# Editing a minibinder against a bacterial CheW-like domain

A phenylalanine in a loop near the C-terminus stood out in the binding site of this bacterial CheW-like domain-containing protein. Around it lay prolines, aliphatic side chains and several polar or charged residues, mostly in loops. The binder was a helical minibinder of 83 residues. All structures and effects on binding were computed, not measured.

Target sequence: MAQFHQFCTFFLDHFFLGLEVENVQEVIRYQSITRVPLAPPAVRGLINLRSQIVPAVDLRQFLELDQNVTKIPVETELDEDSEHLPLNVVVRTADEVISLLVDDVGEVLEISDNCFEKSPETLTGNARQLIRGAYKLTDQLLLILDTDKVVELTIFKPTLRN

Starting binder sequence: HLTVFEEFKLLIEELRDEFQEMVDDPGRYSKREQLALIAAADLMKAQVRRMLLRKGELTKDEAEYLHNELDALADEIIARVRQ

The predicted pose of the binder on its target:
Amino acid sequence: MAQFHQFCTFFLDHFFLGLEVENVQEVIRYQSITRVPLAPPAVRGLINLRSQIVPAVDLRQFLELDQNVTKIPVETELDEDSEHLPLNVVVRTADEVISLLVDDVGEVLEISDNCFEKSPETLTGNARQLIRGAYKLTDQLLLILDTDKVVELTIFKPTLRN
Amino acid sequence: HLTVFEEFKLLIEELRDEFQEMVDDPGRYSKREQLALIAAADLMKAQVRRMLLRKGELTKDEAEYLHNELDALADEIIARVRQ
């Protein structure tokens, strides 16, 4: 009997990404982001989620094949069209909660293990380490994030001399 | 080349330097930024605990030392913010 997995899907730039539904606590719209000193490059700041402080993680520069880094606006107060603000995919692991900043969300997909393939050859560097593998769908490739590797990006590192 | 313990010790020094800058020039820091220093310390404490539990990259004594240093620093910042 084939084993099926359910994935919450979402979009970041031209990437179609997924996480197991079990790791997704909720999806919420724009939240004010507070900058945090010494934060790792992937962490844009903190979001207050019902009295829980969670890091807001921007994977854009870590998934790109080149250095076209898009900047996600930091908003403390919203006066404009909210369609242009990032959404938050709140990810829960055994002992960590983080927010992934994404452009939009897709449908929850149920996919057979038989369709799973290891990371595409076009991924290099950090992107290759963040992607557990892929599902080849009819018209697009669904890249599955490695939740543990994404959480590793939130770990503070000291500033070292260059 | 740095151990996890050495990395966190440097982080605590860096956070203390940020706090000292806040003390030296308080007009440059919003209330939200002052509170963010406390949040940074709290996140680092959570990460110390994870490093102790996850792979044993910290010993129990090392994790306790780091945790206590971060607690002490957070307390100093809280006291300053509450003035």

At the start, binder helix 1 lay against target Pro37, Leu38 and the stretch from Phe156 to Thr159. Helix 2 reached target Thr34, Pro37, Leu46, Glu96 and Thr154 to Phe156. Each variant was compared with the working design, the best one up to that point.

## 1. L11A + L43F

L11A + L43F was predicted to bind far worse, and no reliable pose emerged. Binder Leu11 had packed against target Phe156, Lys157 and Pro158, and binder Leu43 against target Leu46 and Phe156. Shrinking one leucine and enlarging the other may have spoiled the fit around Phe156.

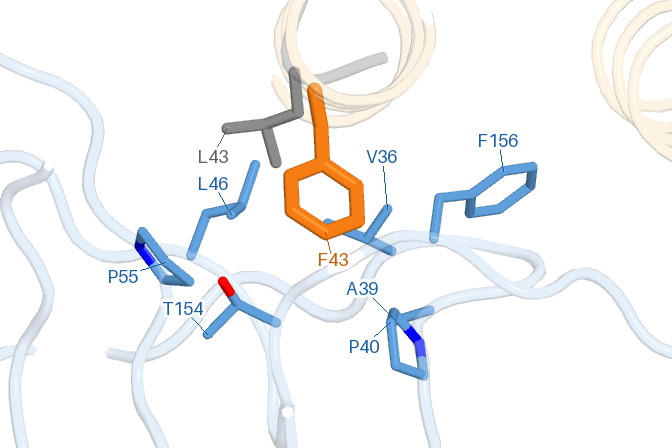
L43F is shown near target Leu46, Pro55 and Phe156, with the old side chain gray, the new one orange and target residues blue. These views use one predicted model apiece and draw its polar contacts as dashes; the description keeps to bonds found in a majority of the models.

## 2. Q47E + M51S

With Q47E + M51S, predicted binding was much weaker and the binder's position was uncertain. Both original helix 2 residues had touched target Ile155, and binder Gln47 had hydrogen-bonded to the backbone of target Thr154 and Phe156. Glutamate lacks glutamine's side-chain hydrogen-bond donor, and serine offers little nonpolar surface, so either edit could have contributed.

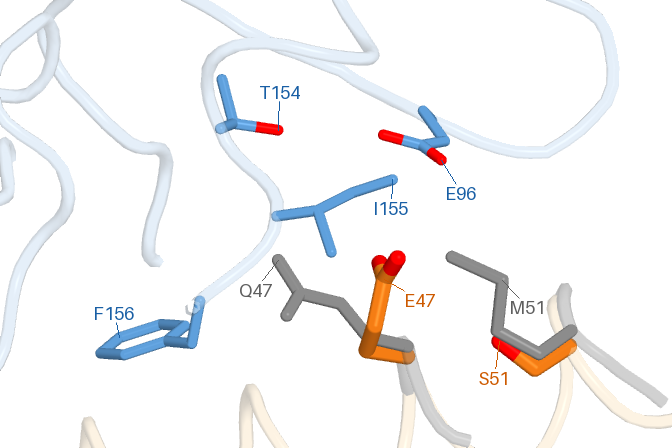
Q47E + M51S is overlaid on the earlier pose, near target Glu96, Thr154, Ile155 and Phe156.

## 3. E14K + L37D

E14K + L37D was predicted to bind far worse, leaving no dependable placement. Binder Glu14 had packed against target Leu38, Pro158 and Thr159 and hydrogen-bonded to Thr159, while binder Leu37 had rested on target Pro37. Lysine's side chain cannot accept hydrogen bonds, and aspartate is a poor partner for a nonpolar proline ring.

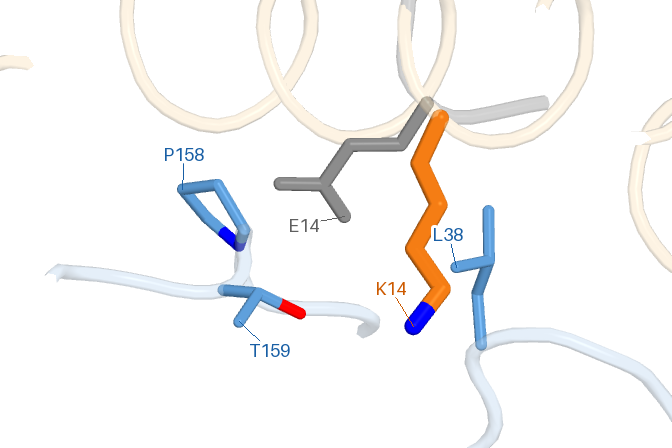
E14K is overlaid on the earlier pose, beside target Leu38, Pro158 and Thr159.

## 4. E7Q + L37F

E7Q + L37F was predicted to bind better and became the working design. Binder Gln7 still touched target Pro158 but lost glutamate's salt bridge to target Lys157. Binder Phe37 stayed on target Pro37, which binder Leu15 and Ala40 now also reached, while binder Glu18 shifted to target Leu38. Aromatic rings pack well on proline, a plausible source of the gain, although neither edit was tested alone.

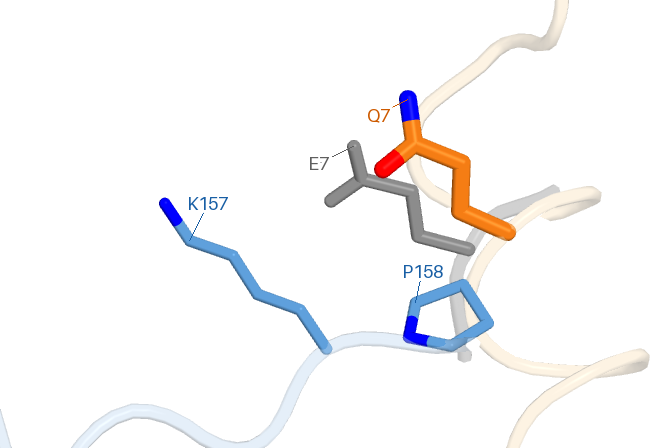
E7Q is shown beside target Lys157 and Pro158.

## 5. A36F + R50H

Predicted binding was far weaker with A36F + R50H, and the binder adopted a different pose. Binder position 36 moved from target Val36 to Val27, Ile28 and Arg29. Binder His50 met target Glu22, whereas arginine had formed a salt bridge with Glu96. Added bulk, the lost charge pair or both may have disfavored the original arrangement.

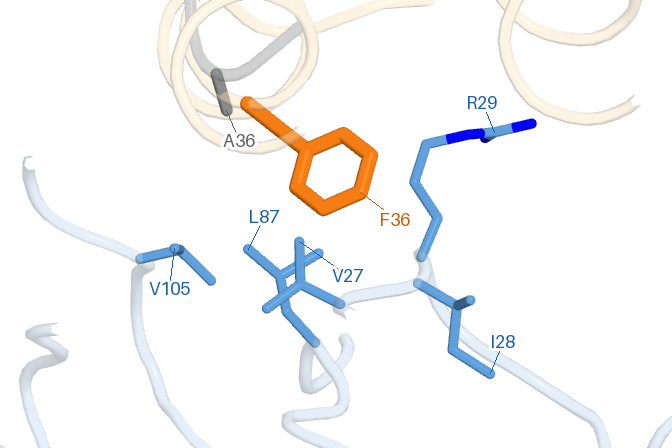
A36F is shown near target Val27, Ile28 and Arg29, with the old binder overlaid on the new pose.

## 6. R32Y + Q47M

R32Y + Q47M was predicted to bind much worse, and the complex could not be modelled with confidence. Binder Arg32 had touched target Thr34. At binder position 47, methionine resembled glutamine in size but could not replace its hydrogen bond to the target Phe156 backbone, a possible cause.

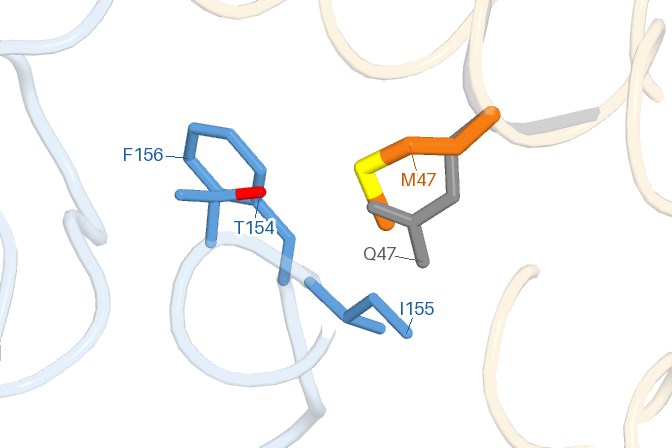
Q47M is overlaid on the earlier pose, near target Thr154, Ile155 and Phe156.

## 7. A36L + Q47I

For A36L + Q47I, predicted binding was far weaker, with no trustworthy pose. Leucine added bulk where binder Ala36 had met target Val36, and isoleucine removed the amide of binder Gln47. Every replacement of Gln47 had lacked that amide, suggesting that its backbone hydrogen bonding mattered, though each came with another edit.

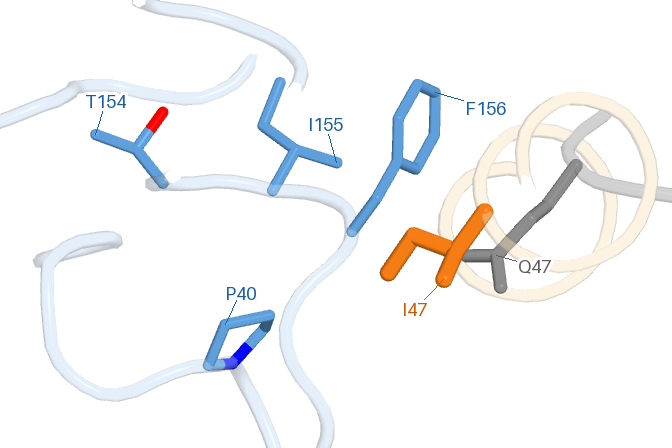
Q47I is shown near target Thr154, Ile155 and Phe156.

## 8. E14Q + A39G

E14Q + A39G strengthened predicted binding, and both edits were carried forward. Binder Gln14 retained the packing on target Leu38, Pro158 and Thr159 and the hydrogen bond to the Thr159 backbone, but lost the one to its side chain. Binder position 39 only grazed target Leu46 before and after. Binder Gln47 regained a hydrogen bond to the target Thr154 backbone but stopped packing on Phe156. These shifts did not clearly explain the gain.

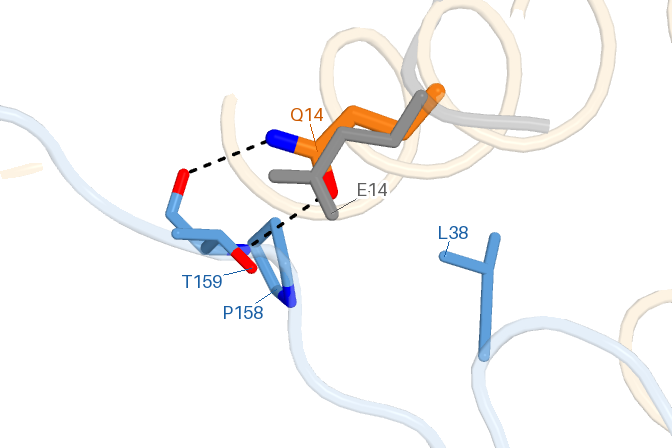
E14Q is shown beside target Leu38, Pro158 and Thr159.

## 9. Q7E + L11F

Q7E + L11F was predicted to bind far worse. Binder Glu7 restored the salt bridge to target Lys157. Binder Phe11 kept leucine's partners and also reached target Leu38, from which binder Gln14 and Glu18 withdrew. The ring may have crowded its neighbors away from the target.

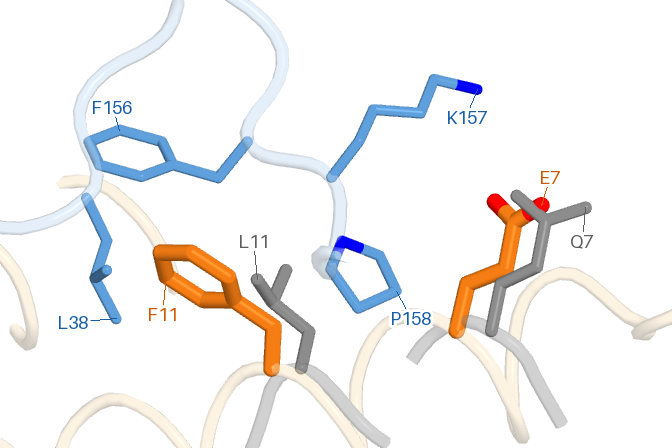
L11F and Q7E are shown with target Leu38, Phe156, Lys157 and Pro158.

## 10. A36V + L43F

Predicted binding fell sharply with A36V + L43F. Binder Val36 remained on target Val36, and binder Phe43 reached target Leu46 and Pro55 as well as Phe156. However, binder Gln14 lost target Leu38. The larger helix 2 side chains may have altered how helix 1 sat.

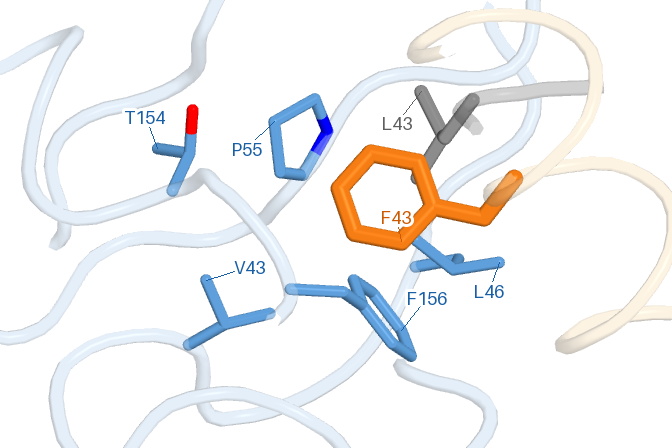
L43F is shown near target Leu46, Pro55 and Phe156.

## 11. A36L + R50Y

A36L + R50Y was predicted to bind worse. Binder Leu36 touched target Thr34 and Arg35 instead of Val36, suggesting that it did not fit where alanine had. Binder Tyr50 packed against target Glu96 and Ile155 but, being uncharged, could not maintain arginine's salt bridge.

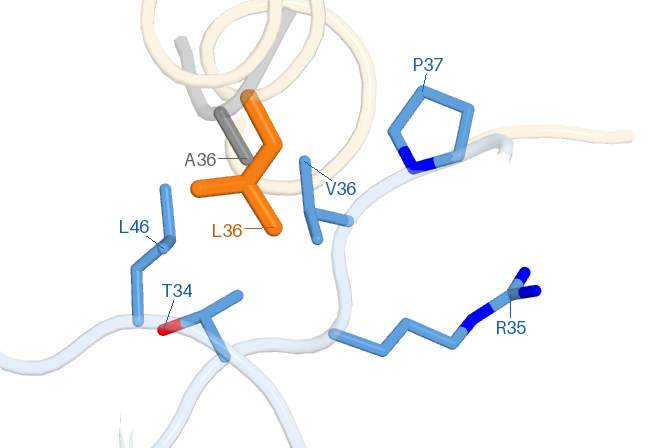
A36L is shown near target Thr34, Arg35 and Val36.

## 12. V4P + I78E

With V4P + I78E, predicted binding was stronger, and this variant became the working design. Neither binder position, in helices 1 and 3 respectively, touched the target consistently before or after. Binder Gln47 traded its hydrogen bond to target Thr154 for packing on Phe156, and binder Ala36 left target Val36. Proline can suit the start of a helix, so the effect may have been indirect; the contacts did not explain it.

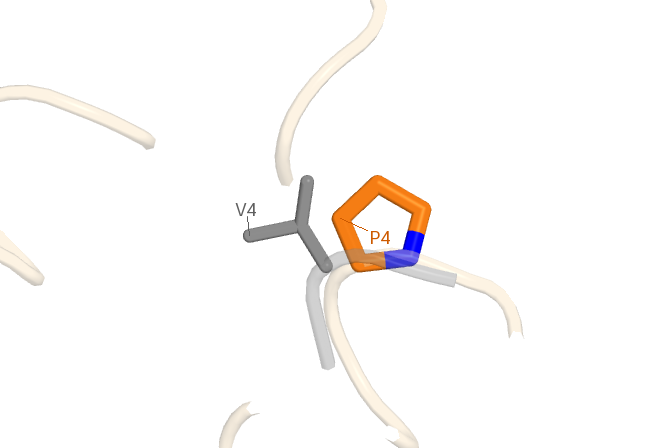
V4P is shown with no target residue close enough to be drawn.

## 13. E21K + R32Q

E21K + R32Q left predicted binding about the same and was not kept. Binder position 21 had no lasting target contact with either charge. Binder Arg32 had only brushed target Ser32 and Thr34, and glutamine brushed Thr34. Both positions appeared peripheral.

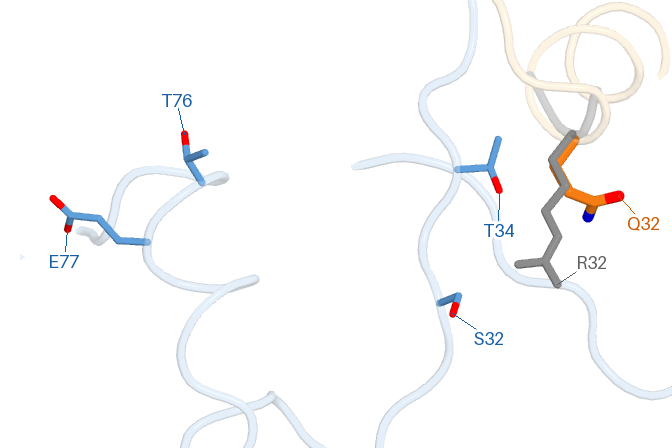
R32Q is shown near target Ser32 and Thr34.

## 14. Q14I + F37W

Q14I + F37W was predicted to bind much worse. Binder Ile14 still packed on target Leu38 and Pro158 but lost Thr159, including the backbone hydrogen bond. Binder Trp37 stayed on target Pro37, while binder Glu18 lost target Leu38. The missing polar group or the larger ring could have been responsible.

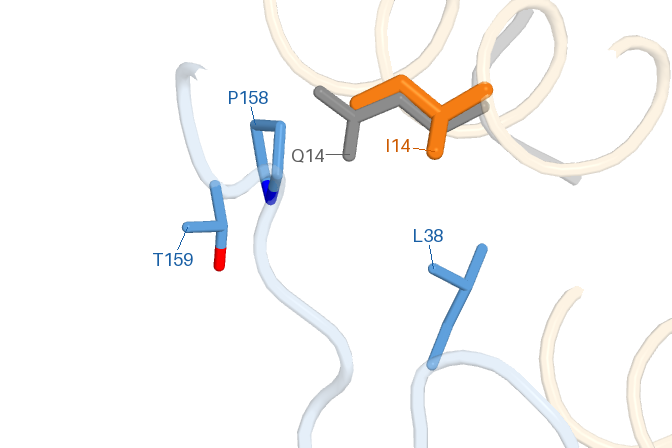
Q14I is shown beside target Leu38, Pro158 and Thr159.

## 15. E18K + R50I

Predicted binding was weaker for E18K + R50I. Binder Lys18 kept target Leu38 but lost Pro37. Binder Ile50 touched target Glu96 without a salt bridge. Like the histidine and tyrosine variants, this suggested that Glu96 favored a positively charged partner.

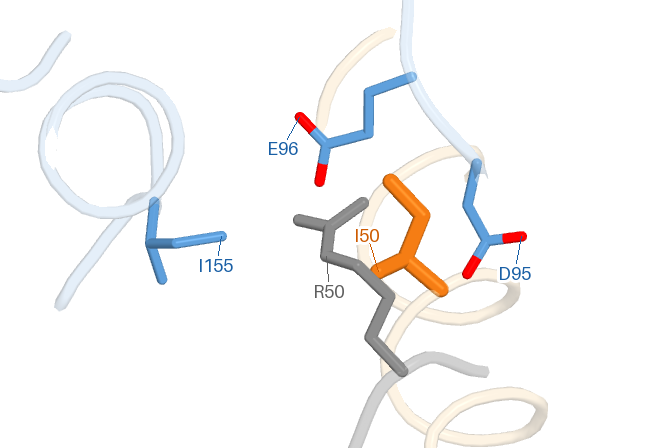
R50I is shown near target Asp95, Glu96 and Ile155.

## 16. E33D + L43Y

E33D + L43Y was predicted to bind worse. Binder Glu33 had packed on target Thr34 and formed a salt bridge with target Arg35; the shorter aspartate held neither contact. Binder Tyr43 kept target Phe156, added packing on Leu46 and Pro55, and hydrogen-bonded to Glu96 and Thr154. These additions apparently did not offset the lost reach at position 33 or the extra bulk.

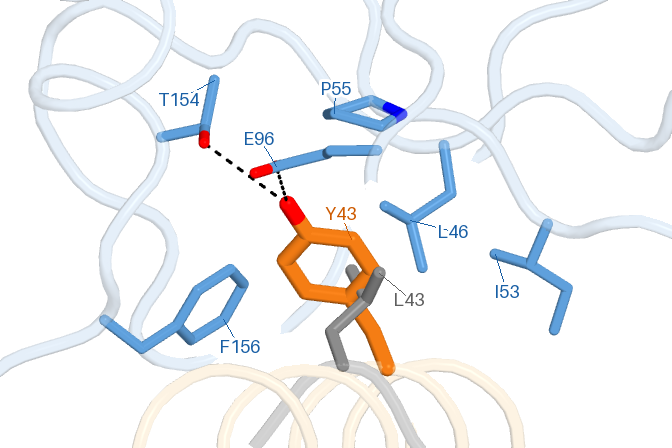
L43Y is shown with target Leu46, Pro55, Glu96, Thr154 and Phe156.

## 17. A40M + L43I

A40M + L43I greatly weakened predicted binding. Binder Met40 touched target Val36 and Leu38 instead of Pro37, which binder Leu15 also lost. Binder Ile43 met target Pro55 instead of Phe156. Methionine's length and isoleucine's branching near the backbone may each have disturbed the packing.

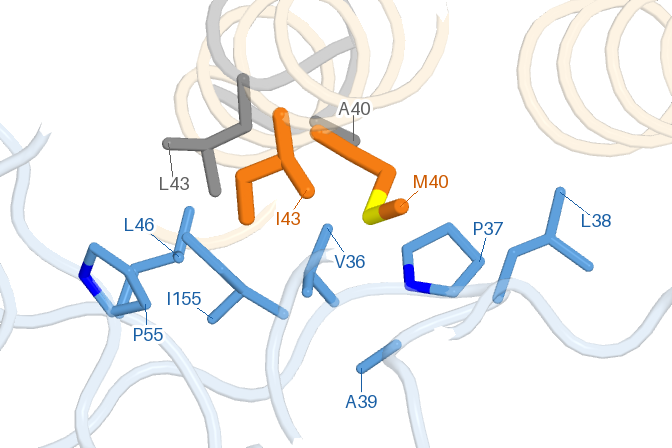
A40M + L43I is shown near target Val36, Pro37, Leu38 and Pro55.

## The final design

Variant 12 was the best overall, carrying V4P + E7Q + E14Q + L37F + A39G + I78E. It was predicted to bind far better than the starting design, and its interface was modelled with confidence.

Final binder sequence: HLTPFEQFKLLIEQLRDEFQEMVDDPGRYSKREQLAFIGAADLMKAQVRRMLLRKGELTKDEAEYLHNELDALADEIEARVRQ

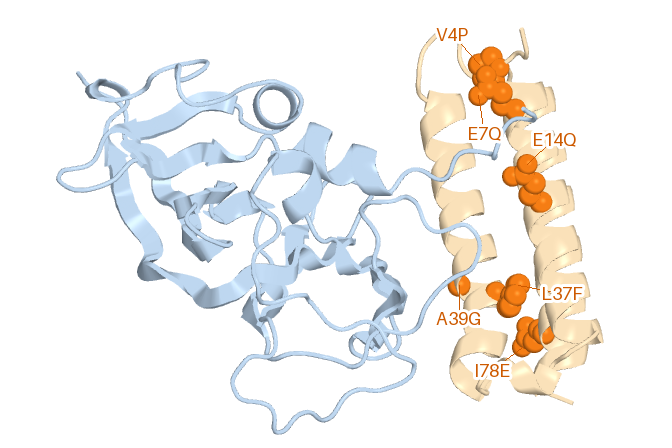
The final complex is shown with the target pale blue, the binder pale orange and side chains that differ from the start as orange spheres.

## What the predictions favor

Because edits came in pairs, preferences at single positions remained inferences. The predictions favored closely fitted nonpolar packing in two places: binder Leu11, Leu43 and Met44 around target Phe156, and binder Leu15, Phe37 and Ala40 around target Pro37. Binder Gln7, Leu10 and Leu11 covered target Pro158, and binder Glu18 lay along target Pro37 and Leu38.

The target's C-terminal loop appeared to want hydrogen-bond partners for its backbone, supplied by binder Gln47 at Phe156 and binder Gln14 at Thr159. Long charged side chains were favored at binder Arg50, opposite target Glu96, and binder Glu33, opposite target Arg35. A salt bridge to target Lys157 seemed dispensable.

The predictions argued against enlarging binder Ala36 or Ala40, replacing the leucines at 11 and 43, putting aspartate or tryptophan at 37, and placing nonpolar side chains at 14 or 47. Bulkier residues often touched more of the target while predicted binding weakened, so fit appeared to matter more than size.